Side-chain changes in an antibody Fv modelled against a tRNA methyltransferase

The target was a tRNA methyltransferase from Bacillaceae, or possibly one domain of it: MKLIQNMVNYKVNIITGAELFKYARQFNVKISREDAEKIADYVRGKQLDIFDDEARSKALKDIAKITSPLTAKEINRVFVLLAK

The starting Fv, numbered sequentially along each chain, was: VH: QVQLVQSGAEVKKPGASVKVSCKASGYTFPKYAIHWVRQAPGQGLEWMGRILVFLDFPKYAPRLQDRVTMTRDTSTSTVYMELSSLRSEDTAVYYCARTSVDHDEYWGQGTTVTVSS VL: DVVMTQSPLSLPVTLGQPASISCKSSQSLEFFQGEQYLNWFQQRPGQSPRRLIYEASNRDSGVPDRFSGSGSGTDFTLKISRVEAEDVGVYYCMQYRKLPFTFGQGTRLEIK

Backbone model:
Amino acid sequence: MKLIQNMVNYKVNIITGAELFKYARQFNVKISREDAEKIADYVRGKQLDIFDDEARSKALKDIAKITSPLTAKEINRVFVLLAK
Amino acid sequence: QVQLVQSGAEVKKPGASVKVSCKASGYTFPKYAIHWVRQAPGQGLEWMGRILVFLDFPKYAPRLQDRVTMTRDTSTSTVYMELSSLRSEDTAVYYCARTSVDHDEYWGQGTTVTVSS
Amino acid sequence: DVVMTQSPLSLPVTLGQPASISCKSSQSLEFFQGEQYLNWFQQRPGQSPRRLIYEASNRDSGVPDRFSGSGSGTDFTLKISRVEAEDVGVYYCMQYRKLPFTFGQGTRLEIK
Repeated sequence: MKLIQNMVNYKVNIITGAELFKYARQFNVKISREDAEKIADYVRGKQLDIFDDEARSKALKDIAKITSPLTAKEINRVFVLLAK
Repeated sequence: QVQLVQSGAEVKKPGASVKVSCKASGYTFPKYAIHWVRQAPGQGLEWMGRILVFLDFPKYAPRLQDRVTMTRDTSTSTVYMELSSLRSEDTAVYYCARTSVDHDEYWGQGTTVTVSS
Repeated sequence: DVVMTQSPLSLPVTLGQPASISCKSSQSLEFFQGEQYLNWFQQRPGQSPRRLIYEASNRDSGVPDRFSGSGSGTDFTLKISRVEAEDVGVYYCMQYRKLPFTFGQGTRLEIK
């Protein structure tokens, strides 16, 4: 259980904009390539724990500021599937 | 059309285990979660846990986590829920339900599990 | 665990009349951008549950527009504008803000 969560968090921490855009398309999550790059740059090196409510909420608020509230809502659809 | 078909009714004795299957049909790659919800006779609904099929990643309700195991077989598009150390209070209808990022939700027909001496 | 309390538990209604079901949570279900992590389910006699409303106010595909959800924080309402015979069953709210997910006790809707 914890091992799988660590693997997911690790992948999020190193994800590239190209990878994020590719996965977003595969999951029918509507974000632009430009926003995918901004999000990847934001999360890189932050050691984000998407399974922690407070860390996840802060990340989504920051993502909304660097992209848009709509893009952050799209990303949250994936976080809900993964974390809940 | 997405359809979830569950295995048939089971009668078990206390202390035994039961393994219920939930087979998904209608689509190909498992980008979804399967939740398990049970309903004791005359009672409400209880969430038991879920498995992210594409990651083989289960999460269980704390009350049940020492007795429940959720697994998947991607070759048959089937998810399993196994409940061990059965007690009479585990008598219930067990439902599987599928969710995805697209807010789709589909339910199986339910599997009656009866635990009696 | 987040406790979900429904009222009423029994709801006899005349055909064609409105119905309203309350659901209250012991903790706020609000997240991030005001999303309300609450769903409404219908269980007709002898059938599996069916989700009607997600995120407090969004109707699922194929759900008649006579069903609507509203509320925020800890107080939520499901309304049926005109009850039809097919609406007989038990209605549950469910929160998914915190694990484990929890349901209300259910509200049995019956035709008078």

All structures and effects came from computational prediction, with nothing measured in a laboratory.

Heavy-chain D102I left predicted affinity about level. This CDR-H3 aspartate had formed a salt bridge with target Arg77, and isoleucine lay against the same arginine, suggesting that the charge pair was dispensable. The starting design remained the parent sequence.

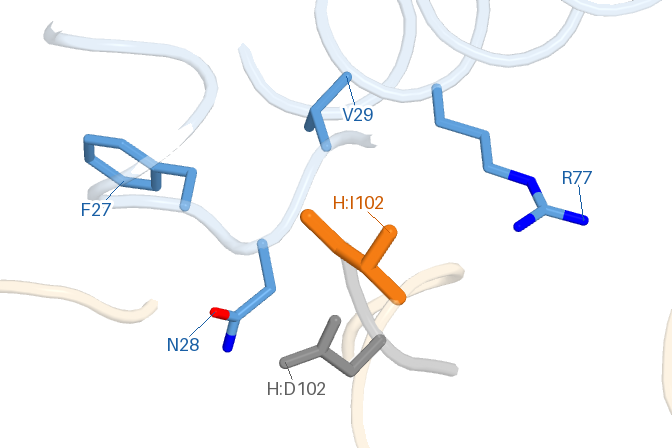
Heavy-chain D102I near target Phe27 and Arg77, with the old side chain gray, the new one orange and target residues blue. Dashes in these pictures mark polar contacts in a single prediction; the discussion ignores those that don't recur across predictions.

Heavy-chain K31L/D102G with light-chain E55D/Y96L was expected to reduce affinity greatly. In CDR-H1, Leu31 touched target Phe27 and Leu81 but lacked the lysine's hydrogen bond to the Gln26 backbone. Heavy-chain Phe54 lost its packing against the same Phe27 and Leu81, and heavy-chain Arg50 its bond to the target Leu82 backbone. No single change could be blamed.

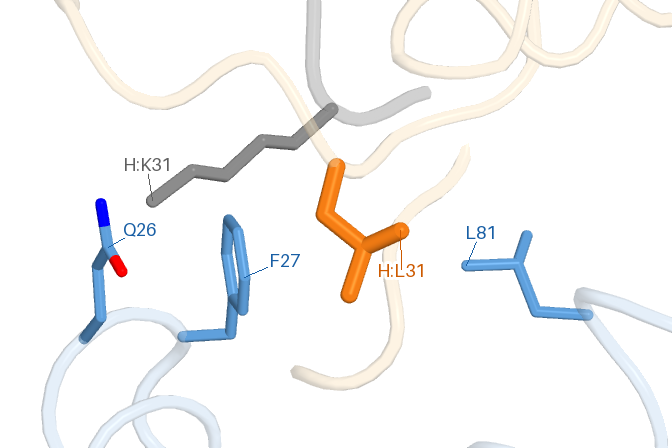
Heavy-chain K31L with target Gln26, Phe27 and Leu81.

With light-chain F31N, predicted affinity fell sharply. The CDR-L1 phenylalanine had rested on a target helix at Arg56, Ser57 and Leu60, a surface that a small polar amide probably could not cover. The variant could not be placed reliably on the target.

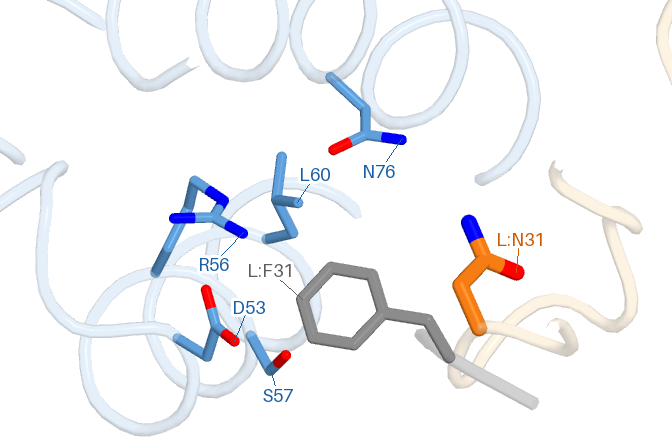
Light-chain F31N with target Arg56, Ser57 and Leu60.

Heavy-chain K31A/F57W/D104L was expected to enhance affinity and became the parent sequence. Ala31 gave up the bond to target Gln26 but still met Phe27. In CDR-H2, Trp57 kept the contacts with target Ile4, Gln5 and Phe51, though not Met1, while position 104 had no lasting contact before or after. The broader indole may have suited this largely nonpolar patch, but its contribution was not isolated.

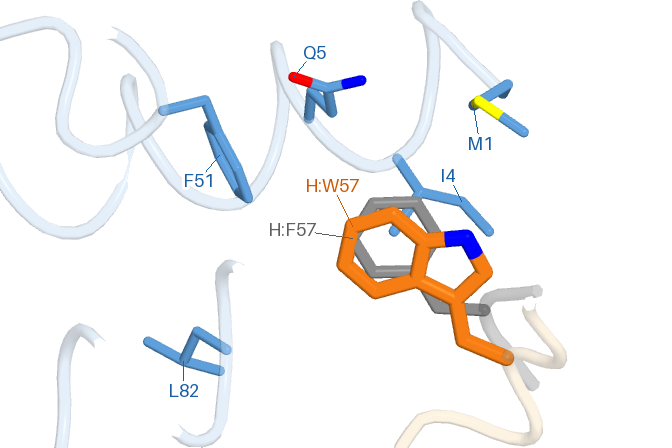
Heavy-chain F57W with target Met1, Ile4, Gln5 and Phe51.

Heavy-chain P30T raised predicted affinity and was carried forward. Proline had made no stable contact, whereas threonine hydrogen-bonded to target Gln26. Heavy-chain Tyr32 also gained a bond to target Asn28, and heavy-chain Arg50 one to the target Leu81 backbone. Exchanging the rigid ring for a hydroxyl-bearing side chain plausibly let CDR-H1 engage the target's polar groups.

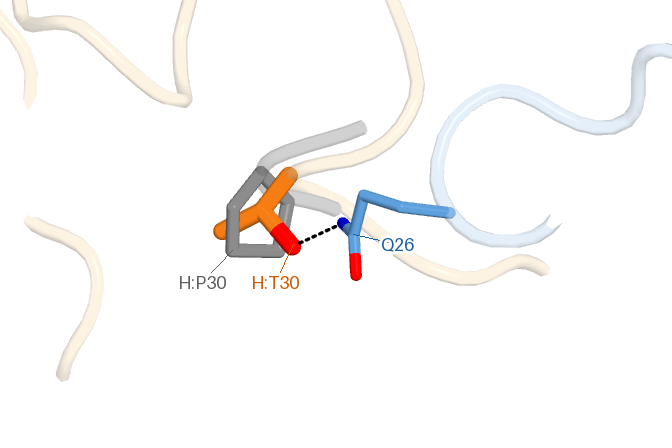
Heavy-chain P30T beside target Gln26.

For heavy-chain T30S/W57Y/D102H, predicted affinity fell steeply. Ser30 did not hold the bond to target Gln26, and Tyr57 reached only target Ile4, leaving Gln5 and Phe51. His102 gained a hydrogen bond to target Arg77, apparently too little to compensate, while heavy-chain Arg50 lost its bonds to the target backbone at Leu81 and Leu82.

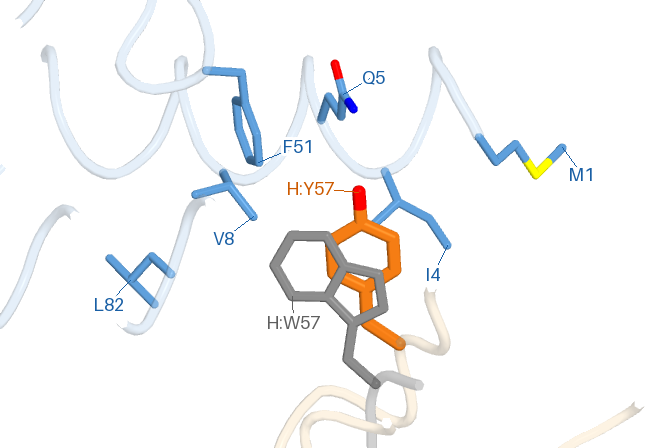
Heavy-chain W57Y with target Ile4, Gln5 and Phe51.

Heavy-chain T30R/D102S with light-chain Q33D was expected to reduce affinity. None of the new residues kept a stable contact. The bond to target Gln26 disappeared, as did the packing and backbone hydrogen bond that light-chain Gln33 had made with target Pro69. Aspartate is shorter than glutamine and lacks its donor amide, which may explain that loss.

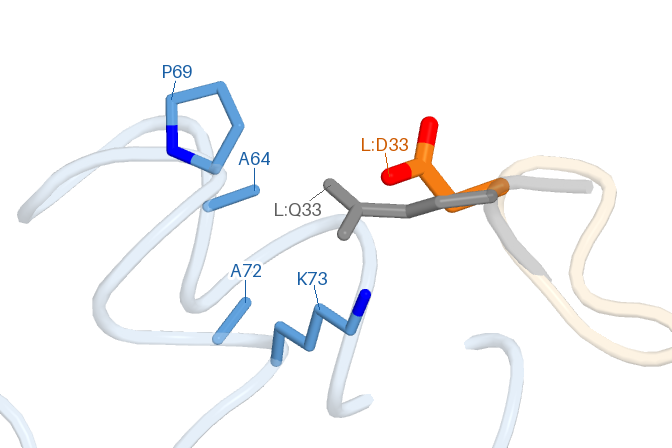
Light-chain Q33D near target Pro69 and Lys73.

Combining heavy-chain Y32H/V101Y with light-chain Q33M/R97D lowered predicted affinity. Heavy-chain His32 lost the bond to target Asn28, although heavy-chain Tyr101 bonded to that residue's backbone. Light-chain Met33 touched target Pro69 without a hydrogen bond. Light-chain Asp97 removed the like-charge approach to target Arg56 and Lys84, but also the salt bridge with Asp53. The lost polar pairings seemed to outweigh the gains.

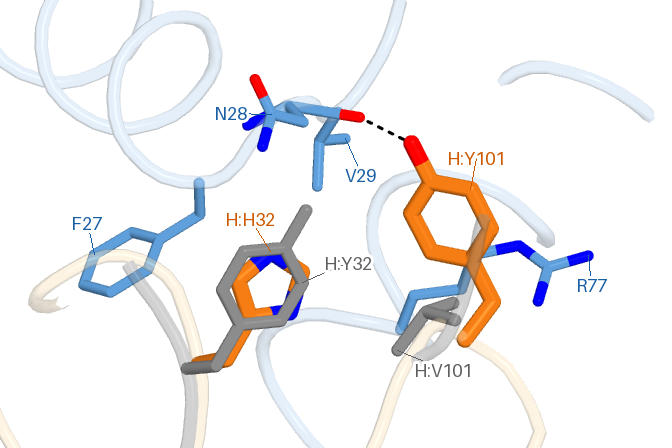
Heavy-chain Y32H/V101Y with target Phe27, Asn28 and Arg77.

Heavy-chain Y32I with light-chain E35M/L99H/F101Y brought a large fall in predicted affinity. In CDR-L3, His99 and Tyr101 kept their packing on target Lys84 and added hydrogen bonds to its backbone. However, heavy-chain Ile32 lost the bond to target Asn28, and heavy-chain Arg50 released target Leu81 and Leu82. The added bonds evidently did not make up for what was disturbed.

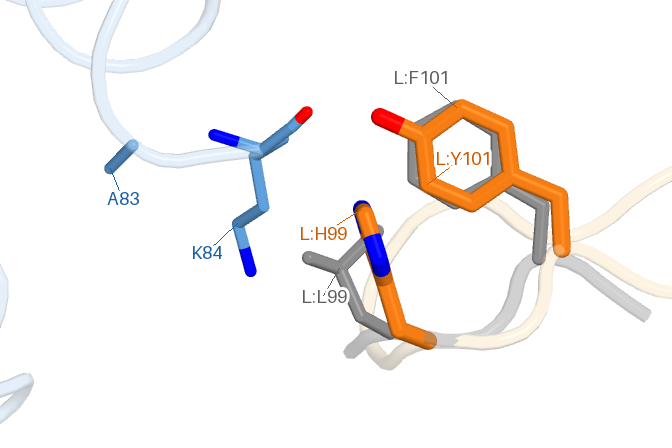
Light-chain L99H/F101Y beside target Ala83 and Lys84.

The variant carrying heavy-chain A31Y/W57F and light-chain Q33D/L99R was expected to reduce affinity markedly. Heavy-chain Tyr31 lay against target Gln26 and Phe27, and heavy-chain Phe57 resumed its original contacts. Light-chain Arg99 traded packing on target Lys84 for a bond to the Ala83 backbone, which heavy-chain Lys59 lost, possibly through competition. Light-chain Asp33 again failed to engage target Pro69.

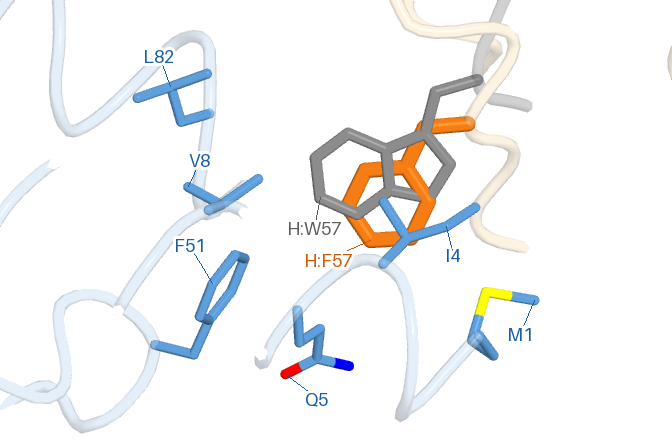
Heavy-chain W57F with target Met1, Ile4, Gln5 and Phe51.

With heavy-chain L52I/D102S and light-chain Q33L, predicted affinity fell substantially. Heavy-chain Leu52 had spanned target Leu81 and Leu82, but the differently branched isoleucine met only Leu82. Light-chain Leu33 touched target Pro69 and Lys73 without the glutamine's hydrogen bond. Either loss could have contributed, whereas heavy-chain Ser102 gave up only a marginal contact.

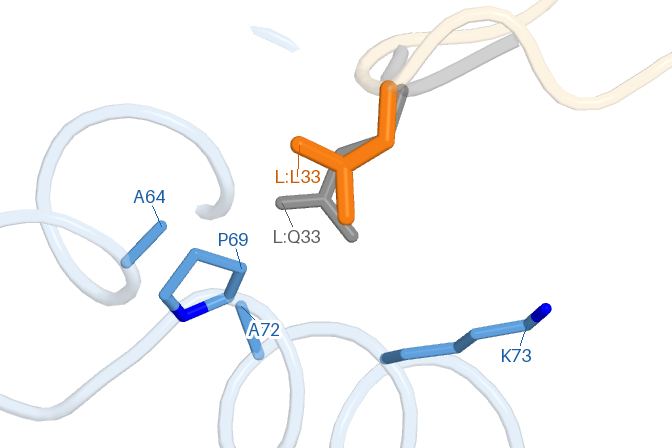
Light-chain Q33L near target Pro69 and Lys73.

Heavy-chain D56N/T99A/V101G with light-chain Y96F was expected to enhance affinity and became the parent sequence. Heavy-chain Gly101 lost the valine's packing and backbone bond with target Arg77, and the other new residues at most grazed the target, so their own contacts did not explain the gain. A slimmer CDR-H3 may have let the Fv settle differently: heavy-chain Thr30 added a backbone bond to target Gln26, heavy-chain Arg50 leaned on target Lys84, and light-chain Phe31 reached target Asp53.

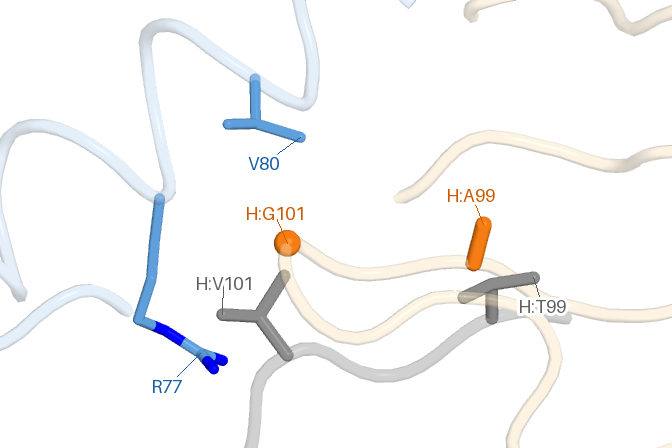
Heavy-chain T99A/V101G near target Arg77 and Val80, with the old binder laid onto the new pose.

Heavy-chain A31L lowered predicted affinity. Leucine touched target Phe27 as alanine had, but the flanking heavy-chain Thr30 and Tyr32 lost their bonds to target Gln26 and Asn28. The added bulk probably shifted the loop.

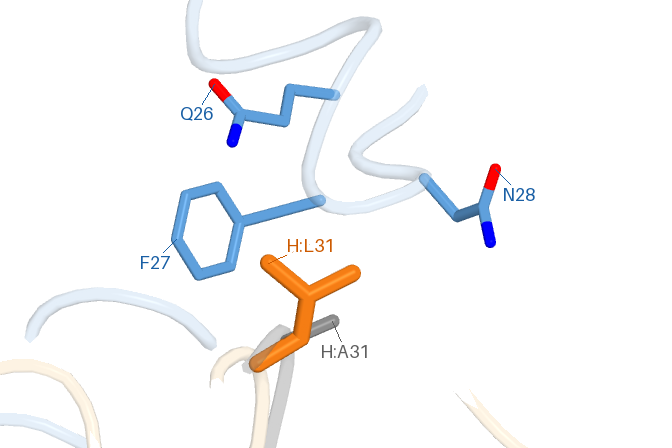
Heavy-chain A31L with target Gln26, Phe27 and Asn28.

Heavy-chain R50E was expected to reduce affinity severely, and no reliable binding geometry emerged. The CDR-H2 arginine had hydrogen-bonded to the backbone of Leu82 and Lys84 at the end of the target chain. Glutamate, shorter and negatively charged, presumably could not replace it as a donor to those oxygens.

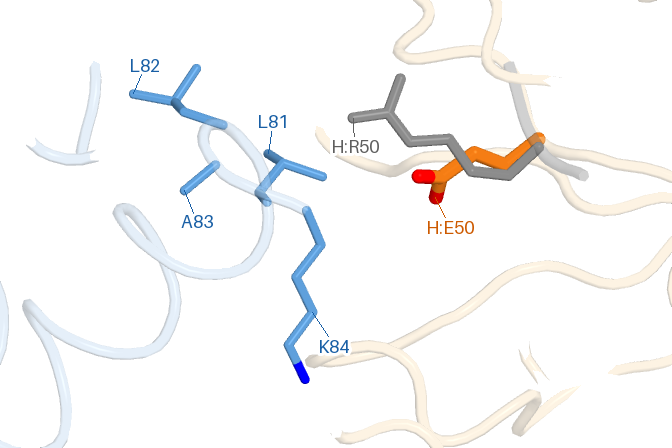
Heavy-chain R50E with target Leu81, Leu82, Ala83 and Lys84.

For light-chain E35M/Y37F/F96N/K98R, predicted affinity fell sharply. Lacking a hydroxyl, Phe37 lost the tyrosine's bond to target Asn76, along with its packing on Val80. Arg98 kept the lysine's charge but not its salt bridge with target Asp53. Heavy-chain Thr30 also released target Gln26, and new contacts, such as light-chain Met35 against target Lys73, apparently did not compensate.

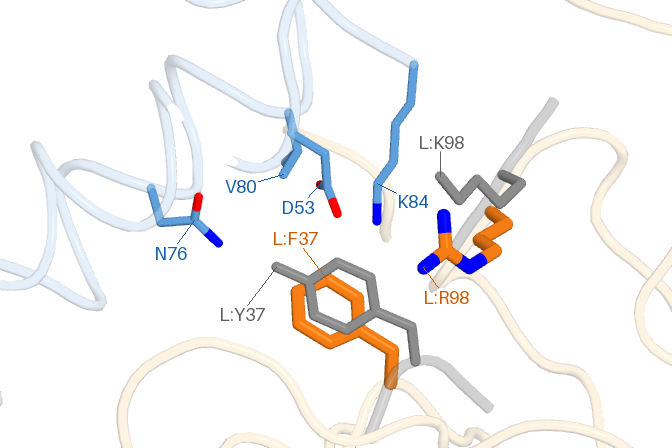
Light-chain Y37F/K98R with target Asp53, Asn76, Val80 and Lys84.

Heavy-chain D102E left predicted affinity essentially unchanged and was not kept. The longer acid preserved the salt bridge with target Arg77 and also lay against it, a gain perhaps offset by the loss of the bridge between light-chain Lys98 and target Asp53.

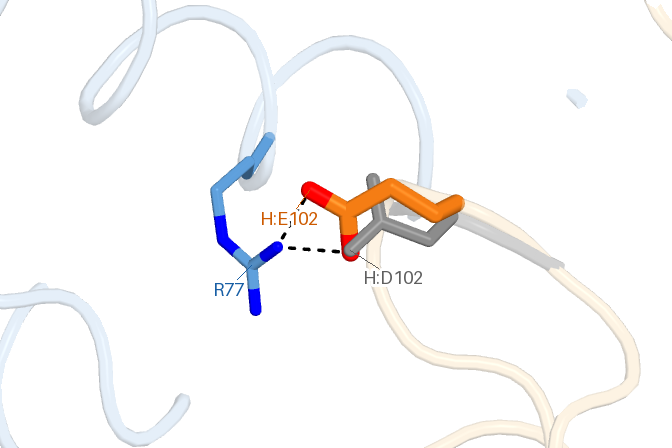
Heavy-chain D102E beside target Arg77.

The best design, with predicted affinity far above the start and a confidently modelled interface, carried heavy-chain P30T/K31A/D56N/F57W/T99A/V101G/D104L and light-chain Y96F: VH: QVQLVQSGAEVKKPGASVKVSCKASGYTFTAYAIHWVRQAPGQGLEWMGRILVFLNWPKYAPRLQDRVTMTRDTSTSTVYMELSSLRSEDTAVYYCARASGDHLEYWGQGTTVTVSS VL: DVVMTQSPLSLPVTLGQPASISCKSSQSLEFFQGEQYLNWFQQRPGQSPRRLIYEASNRDSGVPDRFSGSGSGTDFTLKISRVEAEDVGVYYCMQFRKLPFTFGQGTRLEIK

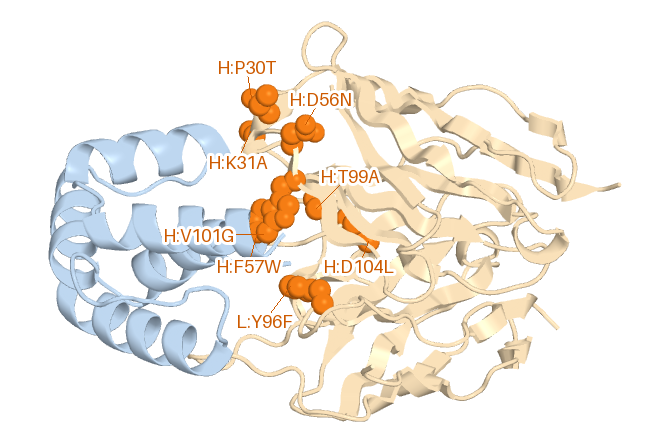
The whole final complex, with the target pale blue, the binder pale orange and side chains that differ from the start as orange spheres.

Against this target, the predictions most clearly favored a long, positive hydrogen-bond donor, heavy-chain Arg50, at the target's terminal backbone, and an aromatic ring, light-chain Phe31, on the helix around target Leu60. Single changes also supported threonine at heavy-chain 30 for target Gln26 and a small residue at heavy-chain 31. Heavy-chain 102 was more tolerant, accepting isoleucine or glutamate beside target Arg77.

Less certainly, because the evidence came from combined changes, the predictions favored nonpolar packing by heavy-chain Leu52 and Trp57, and small residues at heavy-chain 99 and 101. They also favored keeping heavy-chain Tyr32 and light-chain Gln33, Tyr37 and Lys98 as polar partners for target Asn28, Pro69, Asn76 and Asp53, respectively. They argued against an acid at heavy-chain 50, a small polar residue at light-chain 31, extra bulk at heavy-chain 31, and new contacts gained at the cost of several established ones.